# Substitutions in a nanobody against Anaeramoeba flamelloides eIF1

Target, eukaryotic translation initiation factor eIF1: MTDIQNLETYDPFEDVDQDTETKKTKTSVFQPIHLRVKTRRGKKKITTIENLSSEFDLKMMLKEMRKKFCCNGSIVNDERLGEVIQLSGDQREPVAEFLIQEEITTKRGIKIHGN

Starting nanobody: QVQLQESGGGLVQAGGSLRLSCAASERTDLIRATGWFRQAPGREREFLAQIRLLVPGPYYAESVKDRTTISRDNAKNTVYLEMNNLNADDTGIYFCAARALLGPDSHEWVTYWGQGTQVTVSS

Computed backbone of the complex, before any changes:
């Protein structure tokens, strides 16, 4: 019933991550994901996540971030930037960690902008 | 603890197809990827395919990618493996594995395994 034996400490999925996906992407120069903070009316801060590829399921990504950070959020369409995820508060550091842990991008693929 | 149960194994004719299911239960909200592996007698376990929650597109081992499909039904917490044009070399125990967070706040991965399901390809 309970089976601690089905648990392993090493990560067999790590060994299967290969360069096939990254090498097959012919995208010329993949621009970094930008994390910014804006101050809205009432002095509330909002974090924006920009330049997410259209291949990602942004609704699912937002759902997981809202749960993990216990924050509100939405997806807005920007004429210039396309779809942008907005989160309540200054979530720049938690978002960066999330994107790396979920293997959405690497540290080099993220640009965190200052206040 | 995440629990995984494979099903759909059995005897299959050469040239035929298999469709395996991996049903997940308990703490499925921690799962970030599900994959299929197999082990032929006397050989090491080999990776076949994985599907990740937040990363688009399944990933397949080169040796099987032309005849293999992995898919997920989120409503049923079930991941499927479909493989066509089977041959004797496909005989083995097929395992489902889930890569999960240790806890909601963890940065560490934990892997859970199913018990495996036997697939035997006959000529």
């Amino acid at each position: 019933m309970t089976d601690i034996q089905n648990l392993e400490t090493y990560d067999p999925f790590e060994d299967v991550d290969q360069d096939t996906e990254t090498k097959k992407t012919k995208t010329s120069v993949f621009q970094p994901i930008h994390l910014r903070v804006k101050t809205r009316r009432g002095k509330k801060k909002i974090t924006t996540i920009e330049n997410l590829s259209s291949e990602f399921d942004l609704k699912m990504m937002l759902k997981e971030m809202r749960k993990k950070f216990c924050c509100n959020g939405s997806i807005v369409n920007d004429e210039r930037l396309g779809e942008v995820i907005q989160l309540s508060g200054d979530q720049r550091e938690p978002v960066a960690e999330f994107l790396i842990q979920e293997e959405i991008t690497t540290k080099r693929g993220i640009k965190i902008h200052g206040n | 603890q995440v629990q995984l149960q494979e099903s759909g194994g059995g005897l299959v004719q050469a040239g035929g197809s298999l469709r395996l299911s991996c049903a997940a239960s308990e703490r499925t909200d921690l799962i970030r990827a599900t994959g299929w592996f197999r082990q032929a007698p006397g050989r090491e376990r080999e990776f076949l395919a994985q599907i990740r929650l937040l990363v688009p597109g399944p990933y397949y081992a080169e040796s099987v990618k032309d005849r293999t499909t992995i898919s997920r039904d989120n409503a049923k917490n079930t991941v499927y493996l479909e493989m066509n044009n089977l041959n004797a070399d496909d005989t083995g125990i097929y395992f489902c594995a889930a890569r999960a967070l240790l806890g909601p706040d963890s940065h560490e991965w934990v892997t859970y395994w199913g018990q495996g399901t036997q697939v035997t390809v006959s000529s």

The target's site combines a hydrophobic patch (Pro12, Phe13, Val16), an acidic loop (Glu55 to Asp57) and a helical face bearing Met60, Glu64, Lys68, Gln101 and Glu102. Nothing is measured in the lab: all structures and effects are computed. Numbering is sequential along each chain, without an antibody scheme. Each mutant is built on and compared with the current lead, initially the starting nanobody.

## Leu54Tyr + Pro58Glu

Q: How does Leu54Tyr + Pro58Glu, both in CDR2, affect binding?

A: Predicted affinity is far lower. Binder Leu54 originally nestles against target Met60, Glu64, Phe98, Glu102 and Ile104, while binder Pro58 grazes target Glu21. The mutant has no reliable pose, and either substitution could be responsible.

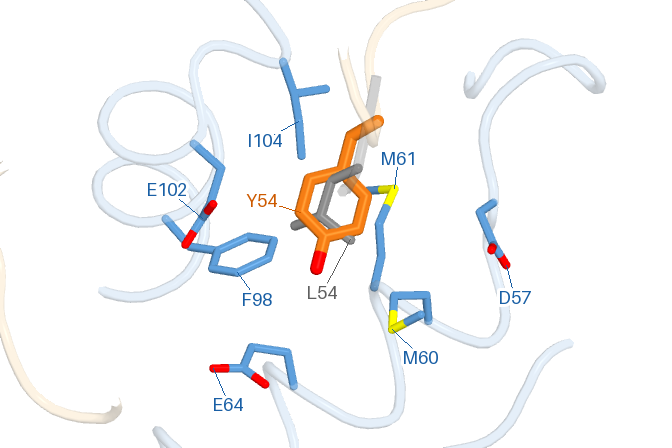
Leu54Tyr near target Met60 and Phe98, with the old side chain gray, the new orange and target residues blue. Here and below, any dashes link polar atoms that lie close in one sampled model; the text counts only contacts that most of the models share.

## Pro58Ile

Q: What does Pro58Ile do alone?

A: The modelled interface deteriorates sharply, leaving no dependable pose. Losing a faint contact with target Glu21 hardly explains this; proline's rigid ring may instead hold CDR2 in shape.

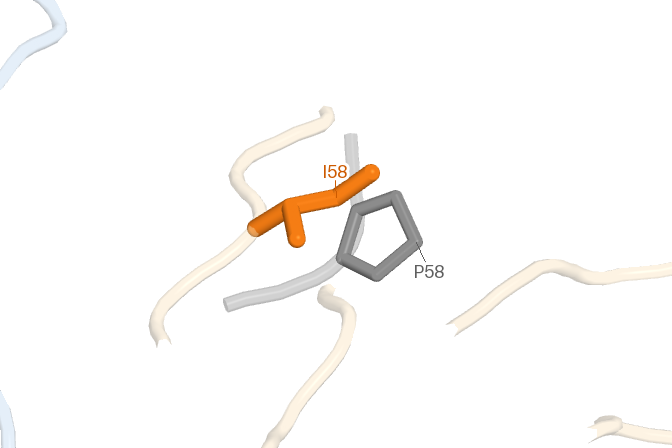
Pro58Ile, with no target residue close enough to draw.

## Leu54Tyr

Q: And Leu54Tyr alone?

A: It is expected to reduce affinity. Tyrosine adds target Met61 and a backbone hydrogen bond to Asp57, but leaves Ile104. The pose shifts, breaking salt bridges from binder Arg32 to target Glu64 and binder Arg52 to target Glu103. The ring probably fits only by displacing the binder.

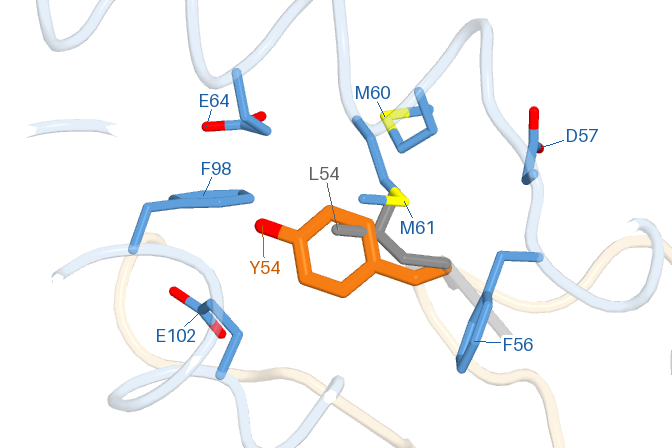
Leu54Tyr among target Asp57, Met60, Met61 and Phe98.

## Leu101Asn + Val110Ile

Q: What follows from Leu101Asn + Val110Ile in CDR3?

A: The modelled interface improves, making this the current lead. Binder Asn101, like the leucine, only brushes target Lys68 and Gln101, while binder residue 110 moves from target Leu7 to Asn6. These small changes do not clearly explain the gain.

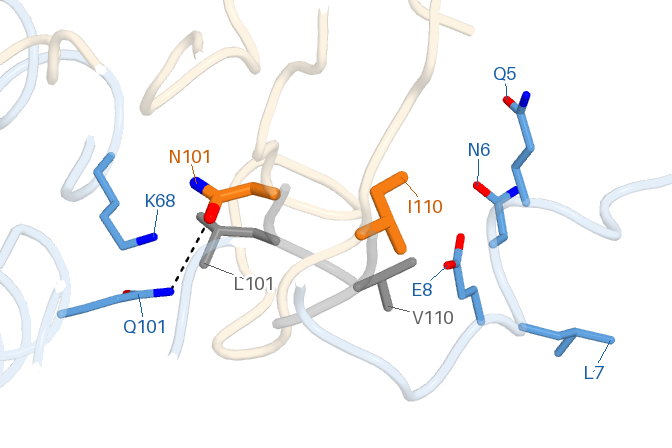
Val110Ile and Leu101Asn with target Asn6, Leu7, Lys68 and Gln101.

## Asp29Pro + Ala33Ile

Q: How does CDR1 respond to Asp29Pro + Ala33Ile?

A: Predicted affinity is much lower, and no convincing pose emerges. Binder Asp29 and Ala33 only skim target Lys67 and Phe13, respectively. Proline may distort the loop, or branched isoleucine may crowd the interface.

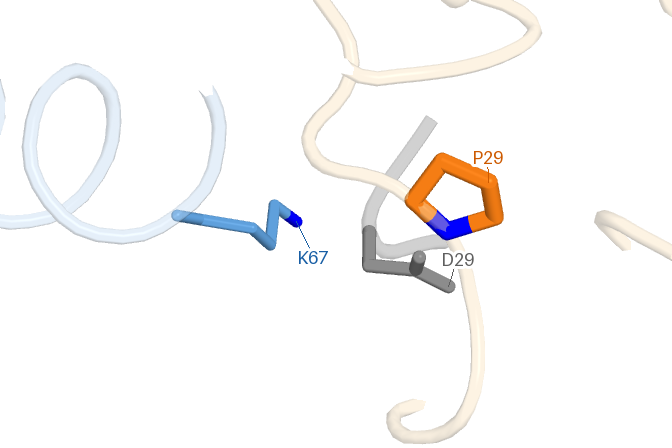
Asp29Pro beside target Lys67.

## Leu54Glu + Arg99Lys

Q: What is the effect of Leu54Glu + Arg99Lys?

A: The pair is expected to reduce affinity greatly, and the binder's placement becomes uncertain. Glutamate would bring negative charge near target Glu64 and Glu102. In CDR3, Arg99 forms salt bridges with target Asp11, Asp17 and Glu103, which lysine may be unable to span.

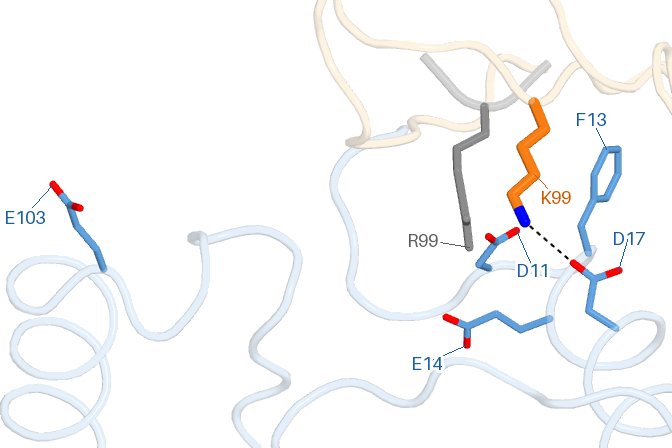
Arg99Lys near target Asp11, Asp17 and Glu103.

## Arg99Met + Ile110Tyr

Q: How does Arg99Met + Ile110Tyr fare?

A: The modelled interface deteriorates severely. Uncharged methionine cannot form arginine's salt bridges, tyrosine loses isoleucine's contact with target Asn6, and neither holds a consistent partner. The pose shifts, pulling binder framework residues Phe37 and Phe47 off the target's hydrophobic patch.

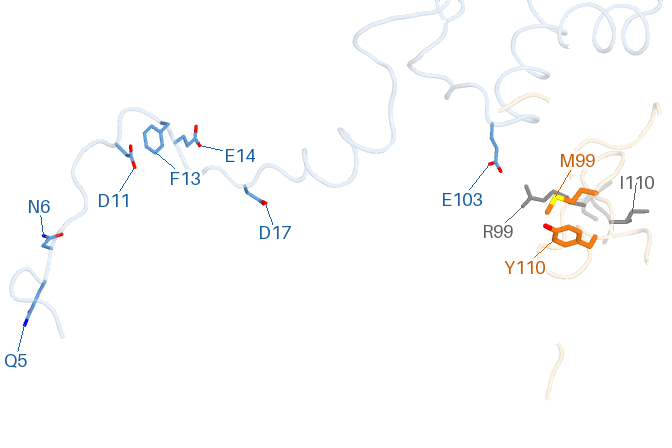
Arg99Met and Ile110Tyr with target Asn6, Asp11, Phe13 and Glu103.

## Asp29Leu + Gln50Asn

Q: What happens with Asp29Leu + Gln50Asn?

A: Predicted affinity is far lower, with no trustworthy pose. Gln50, in CDR2, rests against target Phe13, which shorter asparagine may not reach. Removing the binder's Asp29 charge, near target Lys67, could also matter.

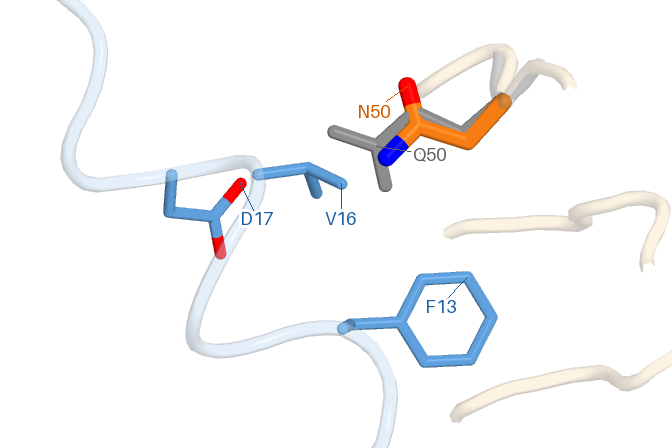
Gln50Asn, overlaid on the earlier design's pose, near target Phe13, Val16 and Asp17.

## Leu54Phe

Q: What does Leu54Phe do?

A: It is expected to reduce affinity drastically, and the binder cannot be placed with confidence. Phenylalanine is hydrophobic like leucine, so shape probably matters between target Met60 and Phe98. Why it fares worse than tyrosine did in the starting design is unclear.

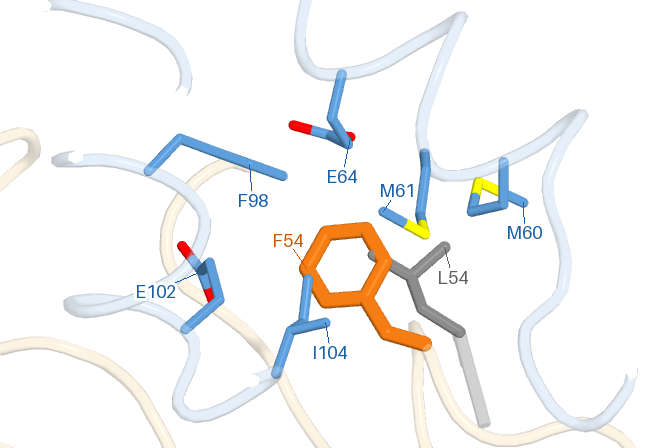
Leu54Phe near target Met60, Phe98 and Ile104.

## Pro56Val + Trp109Tyr

Q: What comes of Pro56Val + Trp109Tyr?

A: Predicted affinity is higher, and this becomes the current lead. In CDR2, valine keeps proline's contacts with target Glu55 and Phe56, adds Asp57, and hydrogen-bonds backbone to backbone with Glu55, plausibly through the NH that proline lacks. In CDR3, tyrosine hydrogen-bonds to the backbone of target Gln101, a residue tryptophan simply leans against. Either could supply the gain.

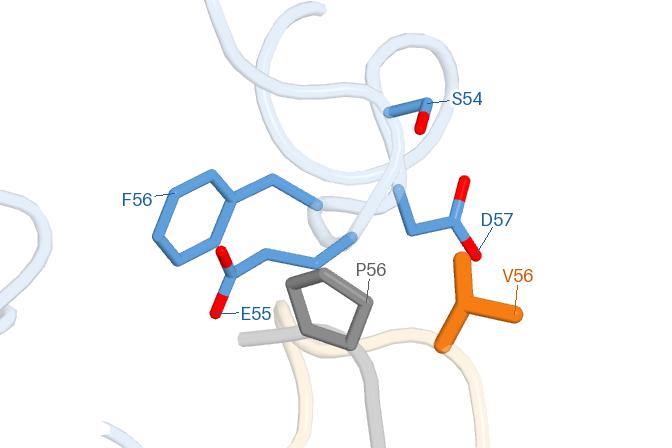
Pro56Val beside target Glu55, Phe56 and Asp57.

## Gly35Tyr + Arg99Tyr

Q: How does Gly35Tyr + Arg99Tyr compare?

A: The modelled interface deteriorates. Tyr35, in CDR1, reaches target Pro12, and binder Tyr99 hydrogen-bonds to target Gln101's backbone. However, arginine's salt bridges vanish, and the shifted pose takes binder Ala33, Ala97 and Thr111 off target Phe13. The new contacts apparently cannot compensate.

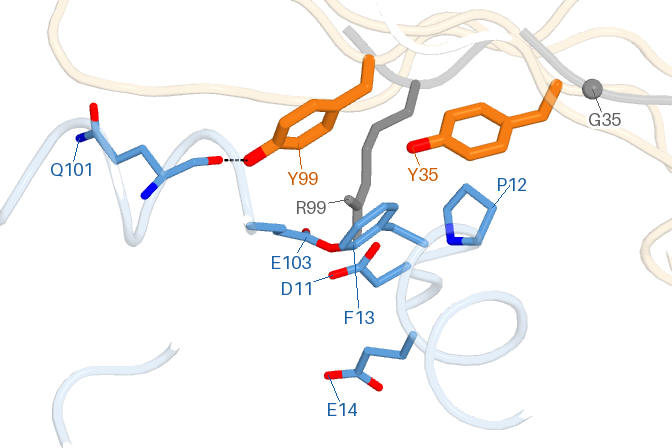
Arg99Tyr and Gly35Tyr with target Asp11, Pro12, Phe13 and Gln101.

## Leu54Tyr + Ala98Leu

Q: What does Leu54Tyr + Ala98Leu do to the current lead?

A: Predicted affinity is much lower. Tyrosine keeps leucine's partners and adds target Glu64, but the pose shifts and binder Arg32 and Leu53 lose their hold on that glutamate, as with Leu54Tyr alone. Leu98, in CDR3, only grazes target Phe13, like alanine; its share is unknown.

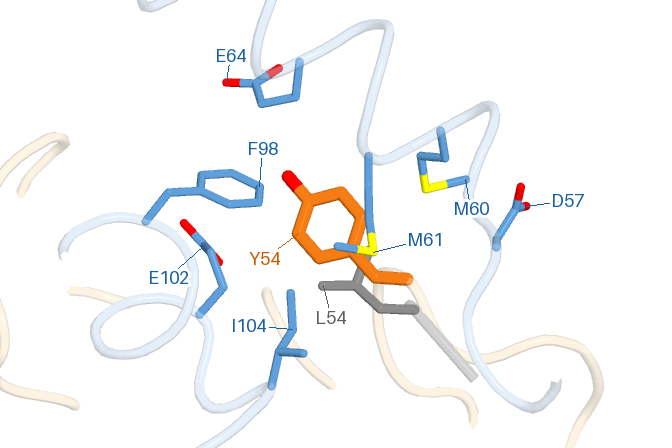
Leu54Tyr near target Met60, Glu64 and Glu102.

## Asn101Lys

Q: What is the result of Asn101Lys?

A: It is expected to enhance affinity and is kept in the current lead. Where asparagine brushes target Gln101, lysine forms a salt bridge with target Glu102, which seems to outweigh the like charge of target Lys68 nearby. Lys68 also gains a salt bridge with binder Asp105 and a hydrogen bond with binder Pro104's backbone.

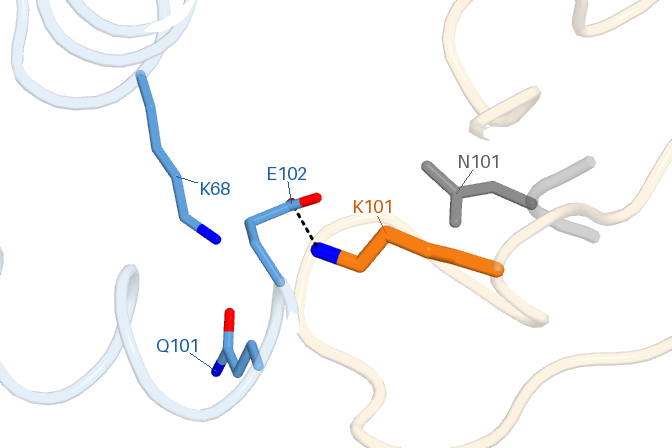
Asn101Lys with target Lys68, Gln101 and Glu102.

## Gln50Tyr + Val55His

Q: What changes with Gln50Tyr + Val55His in CDR2?

A: Predicted affinity is about the same, so the current lead stays. Tyrosine retains target Phe13, adds Val16 and hydrogen-bonds to Asp17; histidine retains target Phe56 and adds Glu55. Extra contacts need not mean a predicted gain.

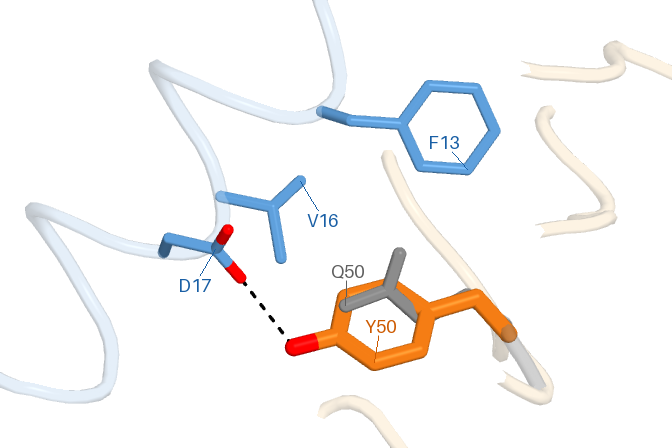
Gln50Tyr near target Phe13, Val16 and Asp17.

## Arg32Asn + Leu53Ile

Q: How does Arg32Asn + Leu53Ile affect the complex?

A: The modelled interface deteriorates greatly. In CDR1, short, neutral asparagine forfeits arginine's salt bridges to target Glu64 and Glu102. In CDR2, isoleucine keeps target Met60 but loses Glu64. CDR3 also releases target Lys68. The lost charge is a likely, though not isolated, cause.

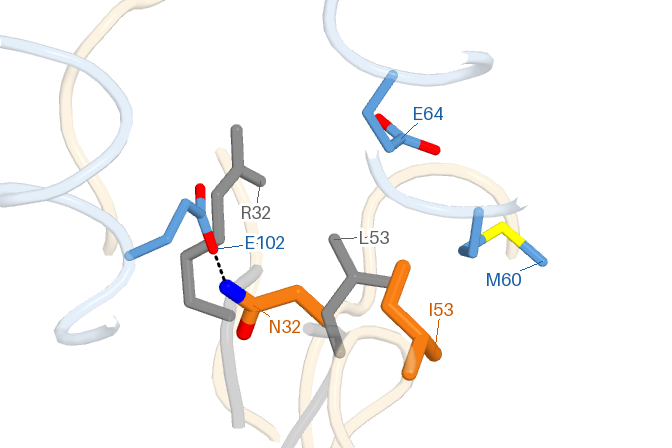
Leu53Ile and Arg32Asn with target Met60, Glu64 and Glu102.

## Tyr59Trp + Tyr109Ile

Q: What follows from Tyr59Trp + Tyr109Ile?

A: The pair is expected to reduce affinity substantially. In CDR2, tryptophan trades faint contacts with target Val16 and Gln18 for Thr20. Isoleucine, lacking a hydroxyl, loses the hydrogen bond to target Gln101's backbone and only skims Glu103, which may explain much of the drop.

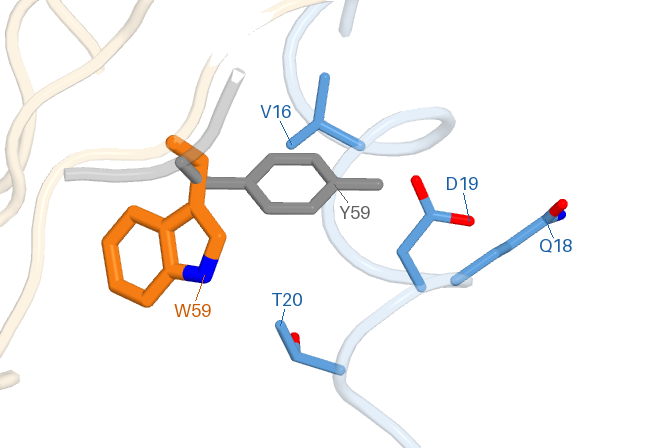
Tyr59Trp near target Val16, Gln18 and Thr20.

## What this target wants from a binder

The best design carries Pro56Val + Leu101Lys + Trp109Tyr + Val110Ile, with a confidently modelled interface and far higher predicted affinity than the start.

Final nanobody: QVQLQESGGGLVQAGGSLRLSCAASERTDLIRATGWFRQAPGREREFLAQIRLLVVGPYYAESVKDRTTISRDNAKNTVYLEMNNLNADDTGIYFCAARAKLGPDSHEYITYWGQGTQVTVSS

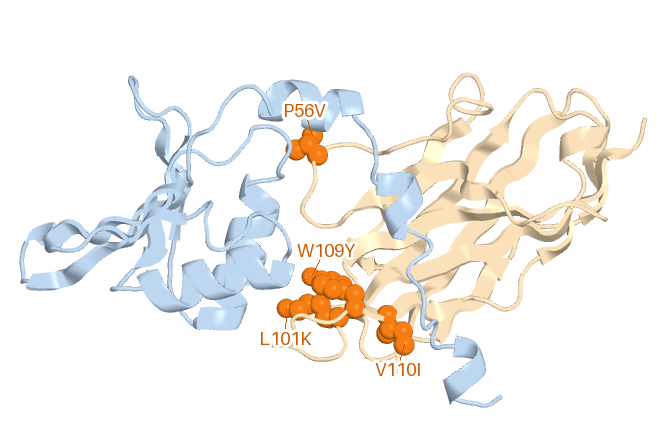
The final complex, target pale blue and binder pale orange, with side chains that differ from the start as orange spheres.

The predictions favor positive charge facing the target's acidic residues: binder Arg32 at Glu64 and Glu102, Arg99 at Asp11 and Glu103, and Lys101 at Glu102. Binder Asp105 complements target Lys68.

They also favor nonpolar cover, with binder Ala33, Phe37, Phe47 and Ala97 over the target's Pro12, Phe13 and Val16 patch, and leucines at binder positions 53 and 54 against target Met60. Binder Val56 and Tyr109, favored as a pair, hydrogen-bond to the backbones of target Glu55 and Gln101, respectively.

The predictions argue most directly against aromatic rings at binder position 54 and against replacing binder Pro58. Mutants lacking binder Arg32, Arg99 or Asp29 also have lower predicted affinity, though each carries a second substitution that may share the blame.